A tyrosine lies on a strand of the target, an FG-GAP repeat protein from Streptomyces, where a loop and a helix of the starting 65-residue minibinder both reach it.

Target: MSGDYNADGKDDVAVLYNGGTSADGKFVSSLYTFASNGTAFSNPRKTWTSSGSFNWNATKPTSADYNGDGKDDVAVLYNRGTSADGTHQSALFTFASDGTDFAAPREVWTSTGSFSWAASQPVSGDFTKDGKGDIGVLYRSGTSADGRRLDSLFTFVSTGTDVKAPVKQWTGSVI

Starting binder: SELEQFIAEARRRNERSPNLSEESVRQLARYLFGSSGGDLERARARFAEVRRQFEQAAEEERRAQ

Here is the predicted structure of the unmutated complex.
């Protein structure tokens, strides 16, 4: 994912790295950032690492300035798995940038009904023009009678530190 | 092109030990190829070095946790 994580006016590259499993069974994950200076390759720097279990295989990341502080942040749509009744559960975490590192992830949303991580593709942008980035999810909702894929768009409007409950904005056939 | 060849190599290596998403591998490969001035051998060496650094740091974290 890319964003201006240090507010220098140049987009940087961030990657989420799968560090495997610790001896006590915790999933180890890290964020590395490659800062652009416009002309030269920076060495990668570890900008966050998990302190509890955080499963890299369960993540879909996106970036925008969700808290409106002029620095891009990281959001992750997280796979909570399938509950006993067969419903698919998801959550959203945000990692606020301080210009140097990312803060510990904040759980800003968890699904109360079924919300399939596998069917989801997160995107970000300031959809409300309030100066704070918002999260969109393109959701594979089914197949039309003529065999075309149906998608829905959900939006999670940022309040700065949290997001509002998702609103289904659109359902249609994507061509 | 040499960029497409390098991206394909990076993807194949990541499939053997999947530590980065497919999107992240593509972004990293483009970045390293461009910052290497389009030199395929230099890009290969830089990619290998970055992966070694990440795995070394990850091993230290696994031990600490």
């Amino acid at each position: 994912m890319s964003g201006d994580y240090n507010a220098d006016g140049k987009d940087d590259v961030a990657v989420l790295y799968n560090g495997g499993t610790s001896a006590d069974g915790k999933f180890v994950s890290s964020l590395y950032t490659f800062a652009s200076n416009g002309t030269a390759f920076s060495n990668p720097r570890k900008t966050w690492t998990s302190s509890g279990s955080f499963n890299w295989n369960a993540t879909k990341p996106t970036s925008a300035d969700y808290n409106g502080d002029g620095k891009d942040d990281v959001a992750v749509l997280y796979n909570r798995g399938t509950s006993a009744d067969g419903t698919h559960q998801s959550a959203l975490f945000t990692f606020a940038s301080d210009g140097t590192d990312f803060a510990a992830p904040r759980e800003v949303w968890t699904s109360t009904g079924s919300f399939s991580w596998a069917a989801s593709q997160p995107v970000s942008g300031d959809f409300t023009k309030d100066g704070k980035g918002d999260i969109g999810v393109l959701y594979r909702s089914g197949t039309s009678a003529d065999g075309r894929r149906l998608d829905s768009l959900f939006t999670f409007v940022s309040t700065g530190t949290d997001v509002k409950a998702p609103v289904k904005q659109w359902t249609g056939s994507v061509i | 092109s040499e960029l497409e060849q390098f991206i394909a190599e990076a993807r194949r290596r990541n499939e053997r030990s999947p530590n980065l998403s497919e999107e992240s591998v593509r972004q990293l490969a483009r970045y390293l190829f461009g910052s290497s001035g389009g030199d395929l051998e230099r890009a290969r060496a830089r990619f290998a070095e970055v992966r070694r650094q990440f795995e070394q740091a990850a091993e230290e974290e696994r031990r600490a946790q």

All structures and binding changes here come from a model's predictions, not from measurement. Each variant is compared with the baseline, the best design so far.

## Variant 1

With Asn19Val, Gln27Phe, Tyr31Ser and Arg62Gln, the predicted grip on the target loosens sharply. No reliable pose emerges. The changes remove polar groups at loop position 19 and helix position 27 that bonded to the target's backbone, the ring against target Phe41, and the arginine along target Gly19 to Ser22. Any could be responsible.

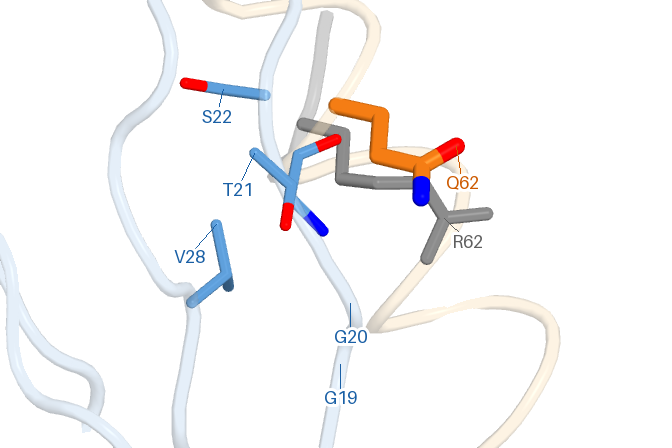
Arg62Gln, overlaid on the earlier pose, near target Gly19 to Ser22 and Val28, with the old side chain gray, the new orange and target residues blue. Dashes in these pictures mark polar contacts in a single prediction; only those that persist from model to model count as bonds in the text.

## Variant 2

Arg51Glu and Glu55Gln bring a large predicted loss, leaving the binder's placement uncertain. On its third helix, Arg51 grazed target Tyr17 and Glu55 hydrogen-bonded to it. Rearranging charge here may be costly.

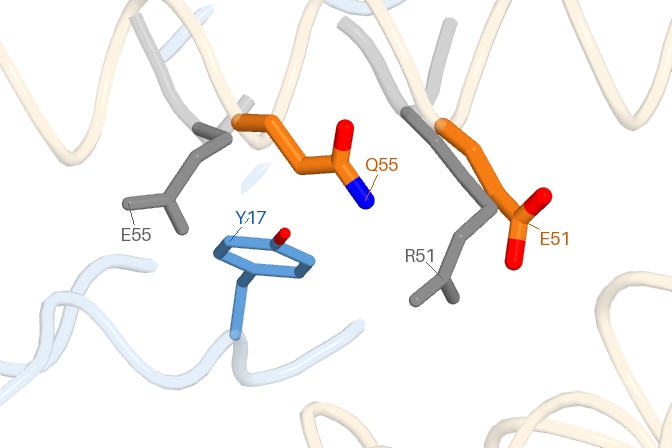
Arg51Glu and Glu55Gln beside target Tyr17.

## Variant 3

If Asn19Ser, Leu28Gly, Glu55Lys and Glu61Thr are made, binding is likely to be much poorer. The model cannot settle on a complex. The old residues touched target Tyr17, Asn18 and Phe34 and formed a salt bridge with target Lys46; glycine may also destabilize the second helix.

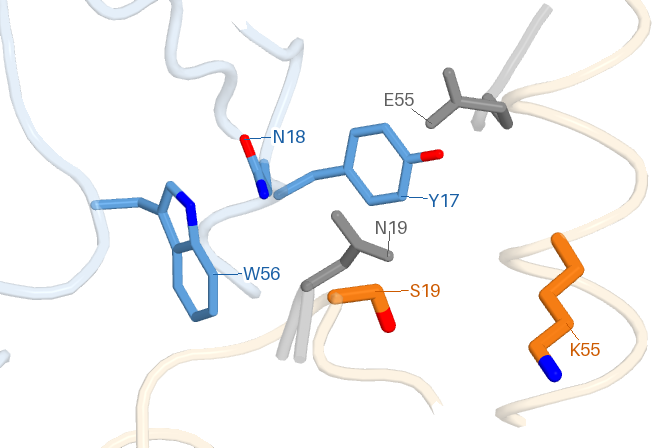
Asn19Ser and Glu55Lys near target Tyr17, Asn18 and Trp56.

## Variant 4

Gln53Arg appears to have far lower predicted affinity than the baseline. The glutamine, on the third helix, only brushed target Pro44, which hardly explains why no convincing pose remains.

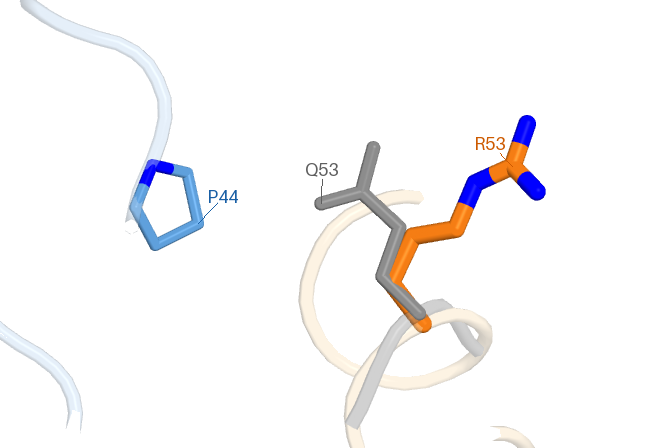
Gln53Arg, overlaid on the earlier pose, beside target Pro44.

## Variant 5

With Phe54Tyr and Gln65Leu, the modelled complex seems much more loosely bound, with no dependable pose. Binder Phe54 nestled among target Val15, Tyr17, Tyr32, Phe34 and Pro44, where a hydroxyl may fit poorly. Terminal Gln65 also had a hydrogen bond, to target Ser50's backbone, that leucine's side chain cannot supply.

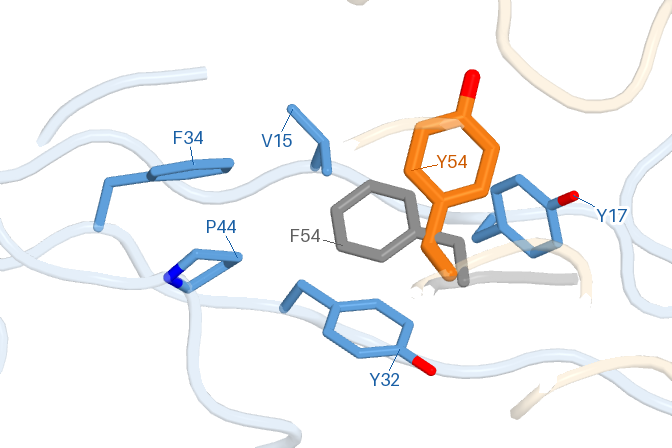
Phe54Tyr, overlaid on the earlier pose, among target Val15, Tyr17, Tyr32, Phe34 and Pro44.

## Variant 6

With Phe54Met and Ala58Ser, the predicted grip neither tightens nor loosens. Flexible methionine keeps target Tyr17, Tyr32 and Pro44 but loses Val15 and Phe34. Serine, a helical turn away, hydrogen-bonds to target Gly19's backbone, perhaps compensating. Neither is kept.

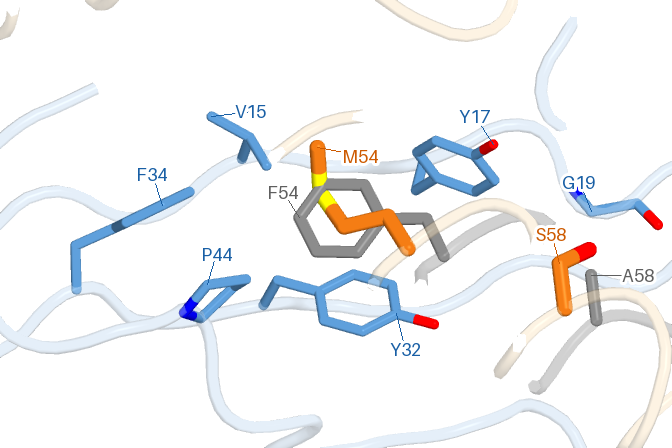
Phe54Met and Ala58Ser near target Tyr17, Gly19, Tyr32, Phe34 and Pro44.

## Variant 7

Ser21Asp and Val50Leu yield a predicted gain. On the third helix, leucine meets target Phe34 and Pro44 as valine did, possibly filling that hydrophobic space better. The loop's Asp21 only skims target Trp56 and Pro61, while binder Gln27 gains a hydrogen bond to target Ser2. Both changes enter the baseline, their shares unresolved.

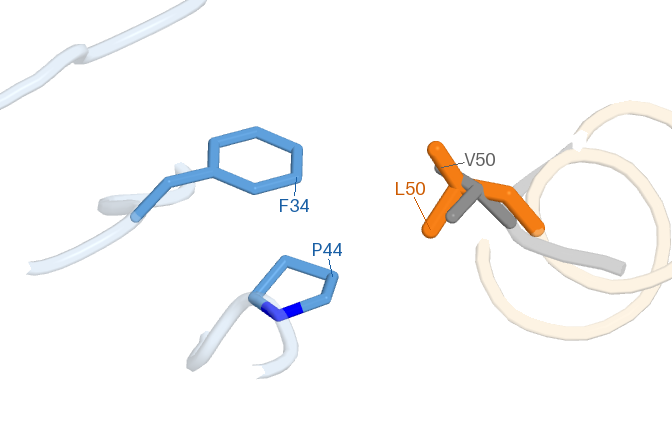
Val50Leu beside target Phe34 and Pro44.

## Variant 8

If Arg51Met is made, binding is likely to be better. The arginine had no persistent target contact and methionine merely grazes target Tyr17, so contacts explain little. An uncharged side chain may suit the edge of this hydrophobic patch. Met51 is kept.

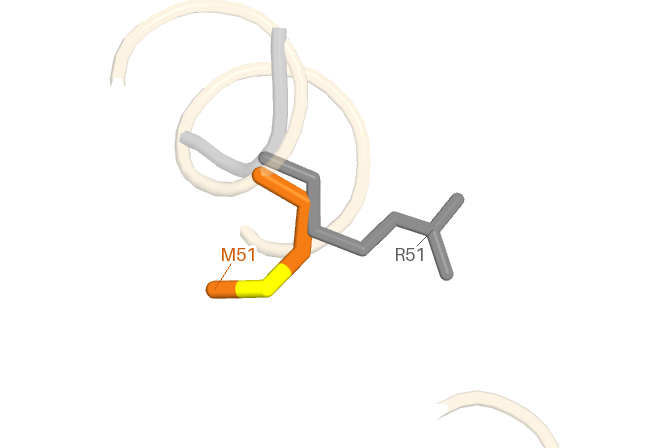
Arg51Met, with no target residue close enough to draw.

## Variant 9

Asp21Asn's predicted affinity is apparently far below the baseline's. Removing this loop charge leaves no trustworthy pose, which aspartate's faint contacts with target Trp56 and Pro61 do not account for.

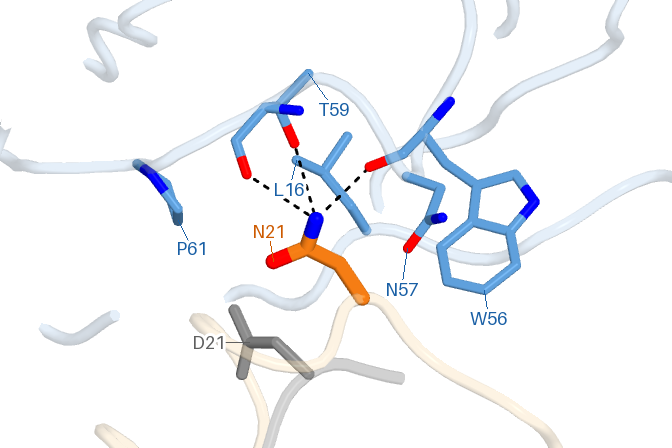
Asp21Asn near target Leu16, Trp56, Thr59 and Pro61.

## Variant 10

With Pro18Met, Phe54Trp, Glu61Trp and Arg62Asp, the modelled complex seems far looser and lacks a settled pose. Tryptophan may crowd position 54, but the loop also loses a rigid proline, and the third helix loses the charges facing target Lys46 and Gly19.

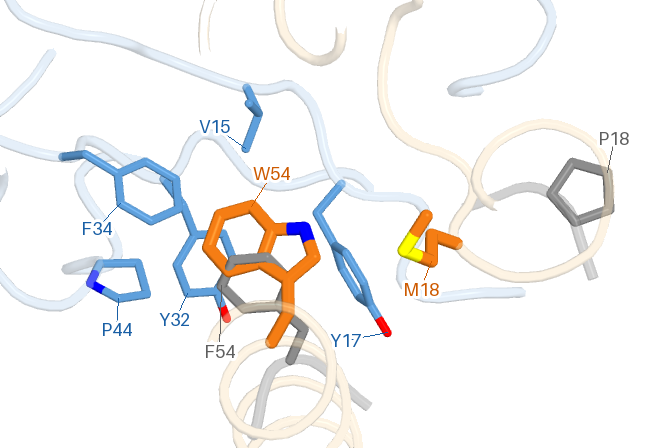
Phe54Trp and Pro18Met, with target Val15, Tyr17, Tyr32, Phe34 and Pro44.

## Variant 11

With Asp21Asn, Leu28Ala, Ala57Glu and Ala58Val, the predicted grip tightens. The binder shifts. Asn21 now pairs backbone to backbone with target Leu16 and hydrogen-bonds to target Trp56's backbone and Thr59. Binder Glu23 reaches target Gln121, while binder residues 18 and 19 release target Asn18. Glu57 rests on target Pro44, and Val58 on target Tyr17.

Ala28 gives up leucine's packing against target Val15 and Phe34, perhaps making room for the shift. Since Asp21Asn alone fared badly, its value seems to depend on the accompanying changes. All four are carried forward.

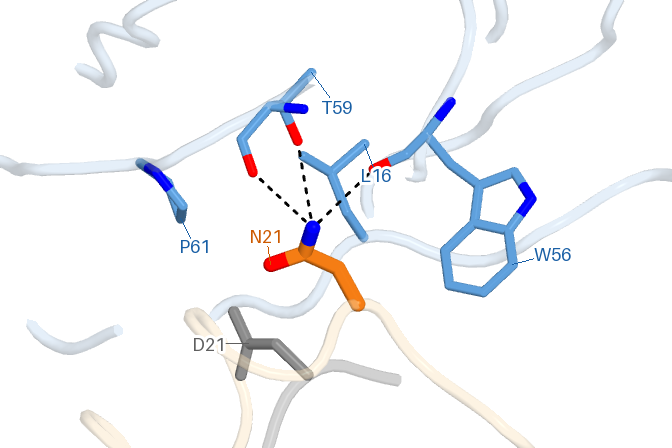
Asp21Asn with target Leu16, Trp56, Thr59 and Pro61.

## Variant 12

Gln53Arg, on this baseline, makes no appreciable predicted difference. Glutamine now hydrogen-bonds to target Asn43 and the backbone of target Phe41 and Ser42. Arginine retains the Phe41 bond and lies against Asn43. The shifted pose may accommodate it as the starting one did not, but Gln53 stays.

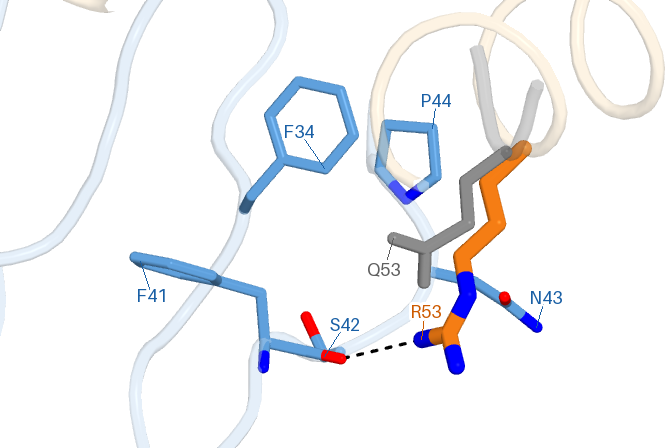
Gln53Arg beside target Phe41, Ser42 and Asn43.

## Variant 13

If Ser35Phe is made, binding is likely to be comparable. Serine, on the second helix, had no lasting contact, whereas the ring reaches target Gly38, Thr39 and Phe41. Binder Gln53 loses its bonds to the target's backbone, possibly offsetting the added packing. Ser35 stays.

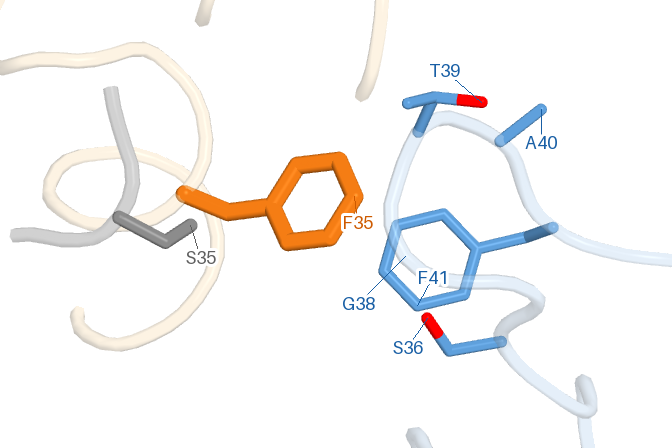
Ser35Phe near target Gly38, Thr39 and Phe41.

## Variant 14

Gln53Arg with Gln56Arg seemingly matches the baseline's predicted affinity. Arg53 donates hydrogen bonds to target Phe41's backbone and Asn43, much as glutamine did, and Arg56 only brushes that asparagine. Neither is adopted.

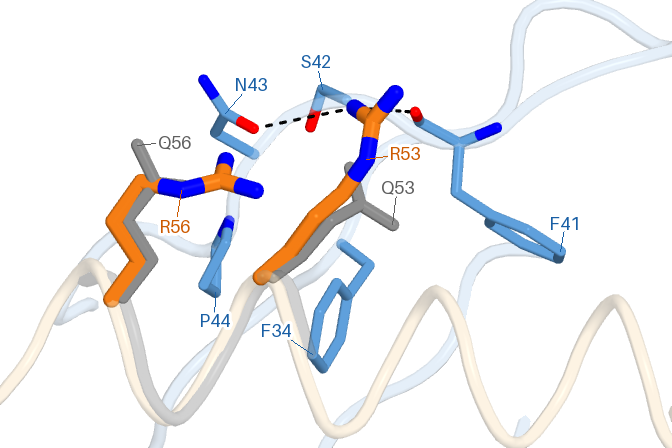
Gln53Arg and Gln56Arg near target Phe41, Ser42 and Asn43.

## Variant 15

With Gln56Arg alone, the modelled complex seems just as tightly bound. Neither side chain engages the target steadily from this third-helix position, and glutamine stays.

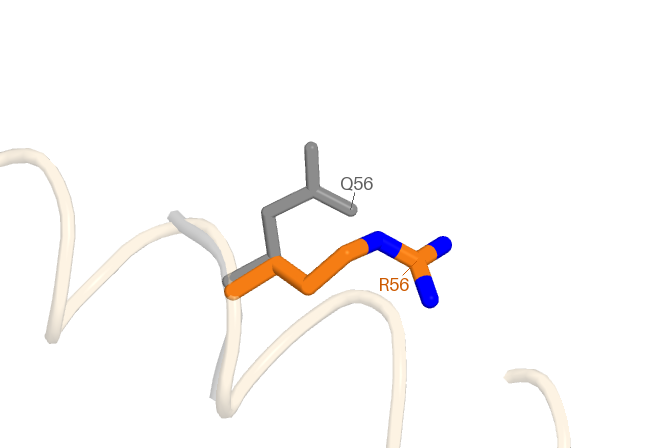
Gln56Arg, with no target residue near enough to show.

## Variant 16

With Phe54Val and Glu57Leu, the predicted grip loosens greatly. Valine retains the ring's partners except target Val15, and leucine adds target Tyr32 to Pro44. Binder Gln53 loses its bonds to the target's backbone, and binder Glu61 its packing on Tyr32. Short, branched valine may underfill a space that longer methionine could occupy, though neither change is isolated.

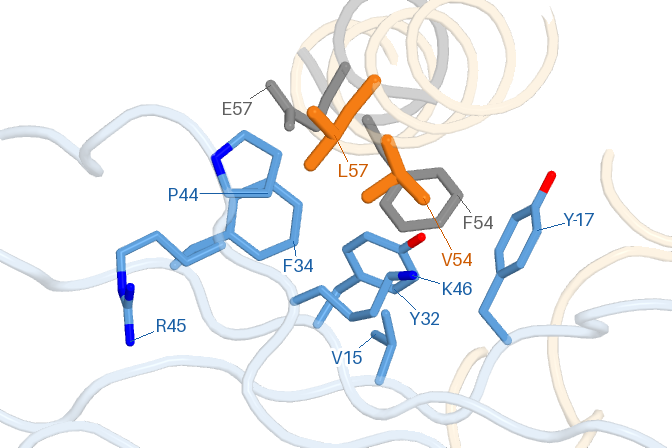
Phe54Val and Glu57Leu among target Val15, Tyr17, Tyr32, Phe34 and Pro44.

## Variant 17

Arg46Leu brings a predicted loss. On the third helix, arginine just grazed target Phe41, and leucine just grazes target Thr39. The effect may be indirect: binder Gln53 trades its hydrogen bonds for one to target Asn43's backbone, though it lost some with Ser35Phe at no net cost.

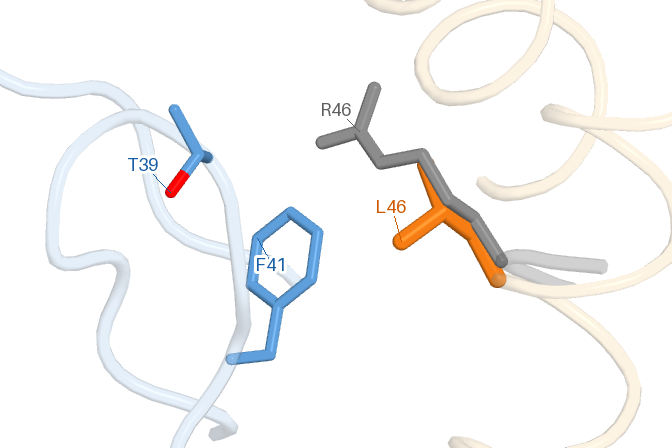
Arg46Leu near target Thr39 and Phe41.

## Variant 18

If Leu32Tyr is made, binding is likely to be much poorer. Leucine, on the second helix, lay against target Phe41. The bulkier, more polar tyrosine may not fit there, and no credible pose results.

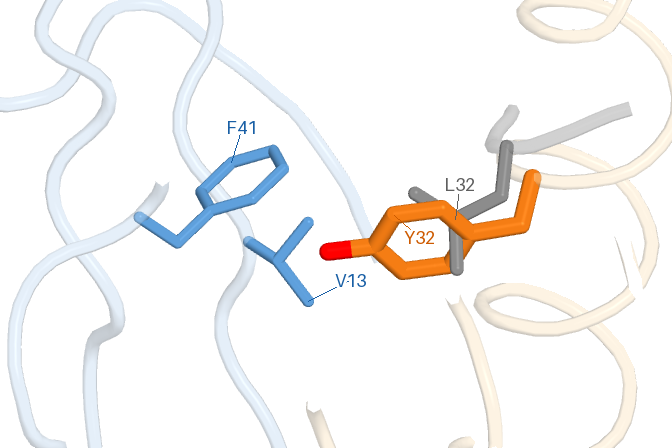
Leu32Tyr near target Val13 and Phe41.

## The design and its site

The best design is variant 11, carrying Ser21Asn, Leu28Ala, Val50Leu, Arg51Met, Ala57Glu and Ala58Val relative to the start. It is predicted to bind far better, with a confidently modelled interface.

Final binder: SELEQFIAEARRRNERSPNLNEESVRQAARYLFGSSGGDLERARARFAELMRQFEQEVEEERRAQ

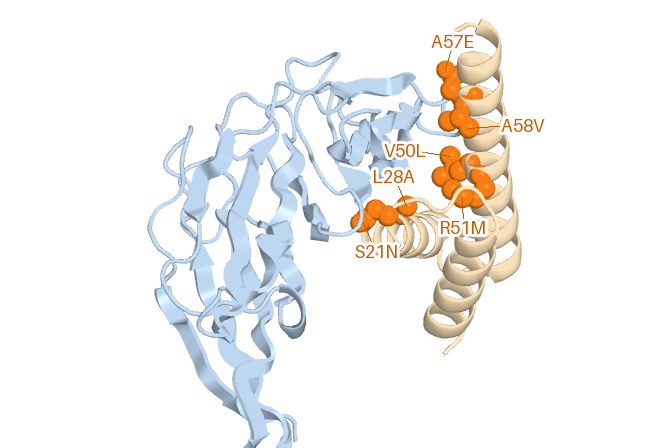
The final complex, with the target pale blue, the binder pale orange and side chains differing from the start as orange spheres.

The predictions favor hydrophobic side chains over the target's strands. Binder Phe54 sits centrally among target Val15, Tyr17, Tyr32, Phe34 and Pro44. Around it, binder Leu20 and Val58 cover target Tyr17, Leu32 and Leu50 meet target Phe41, and uncharged Met51 is preferred to arginine.

At the edges they favor hydrogen bonding: binder Asn21 to target Leu16, Trp56 and Thr59, in the shifted pose with Ala28, Glu57 and Val58; Glu23 to target Gln121; and glutamine or arginine at 53 to the target's Phe41 loop.

They argue against tyrosine at binder position 32, leucine at 46, and Asn21 without its companion changes. Tyrosine, tryptophan and valine at 54 are also suspect, though each was tried only in combination. Extra bulk at 35 or charge at 56 brings no predicted benefit.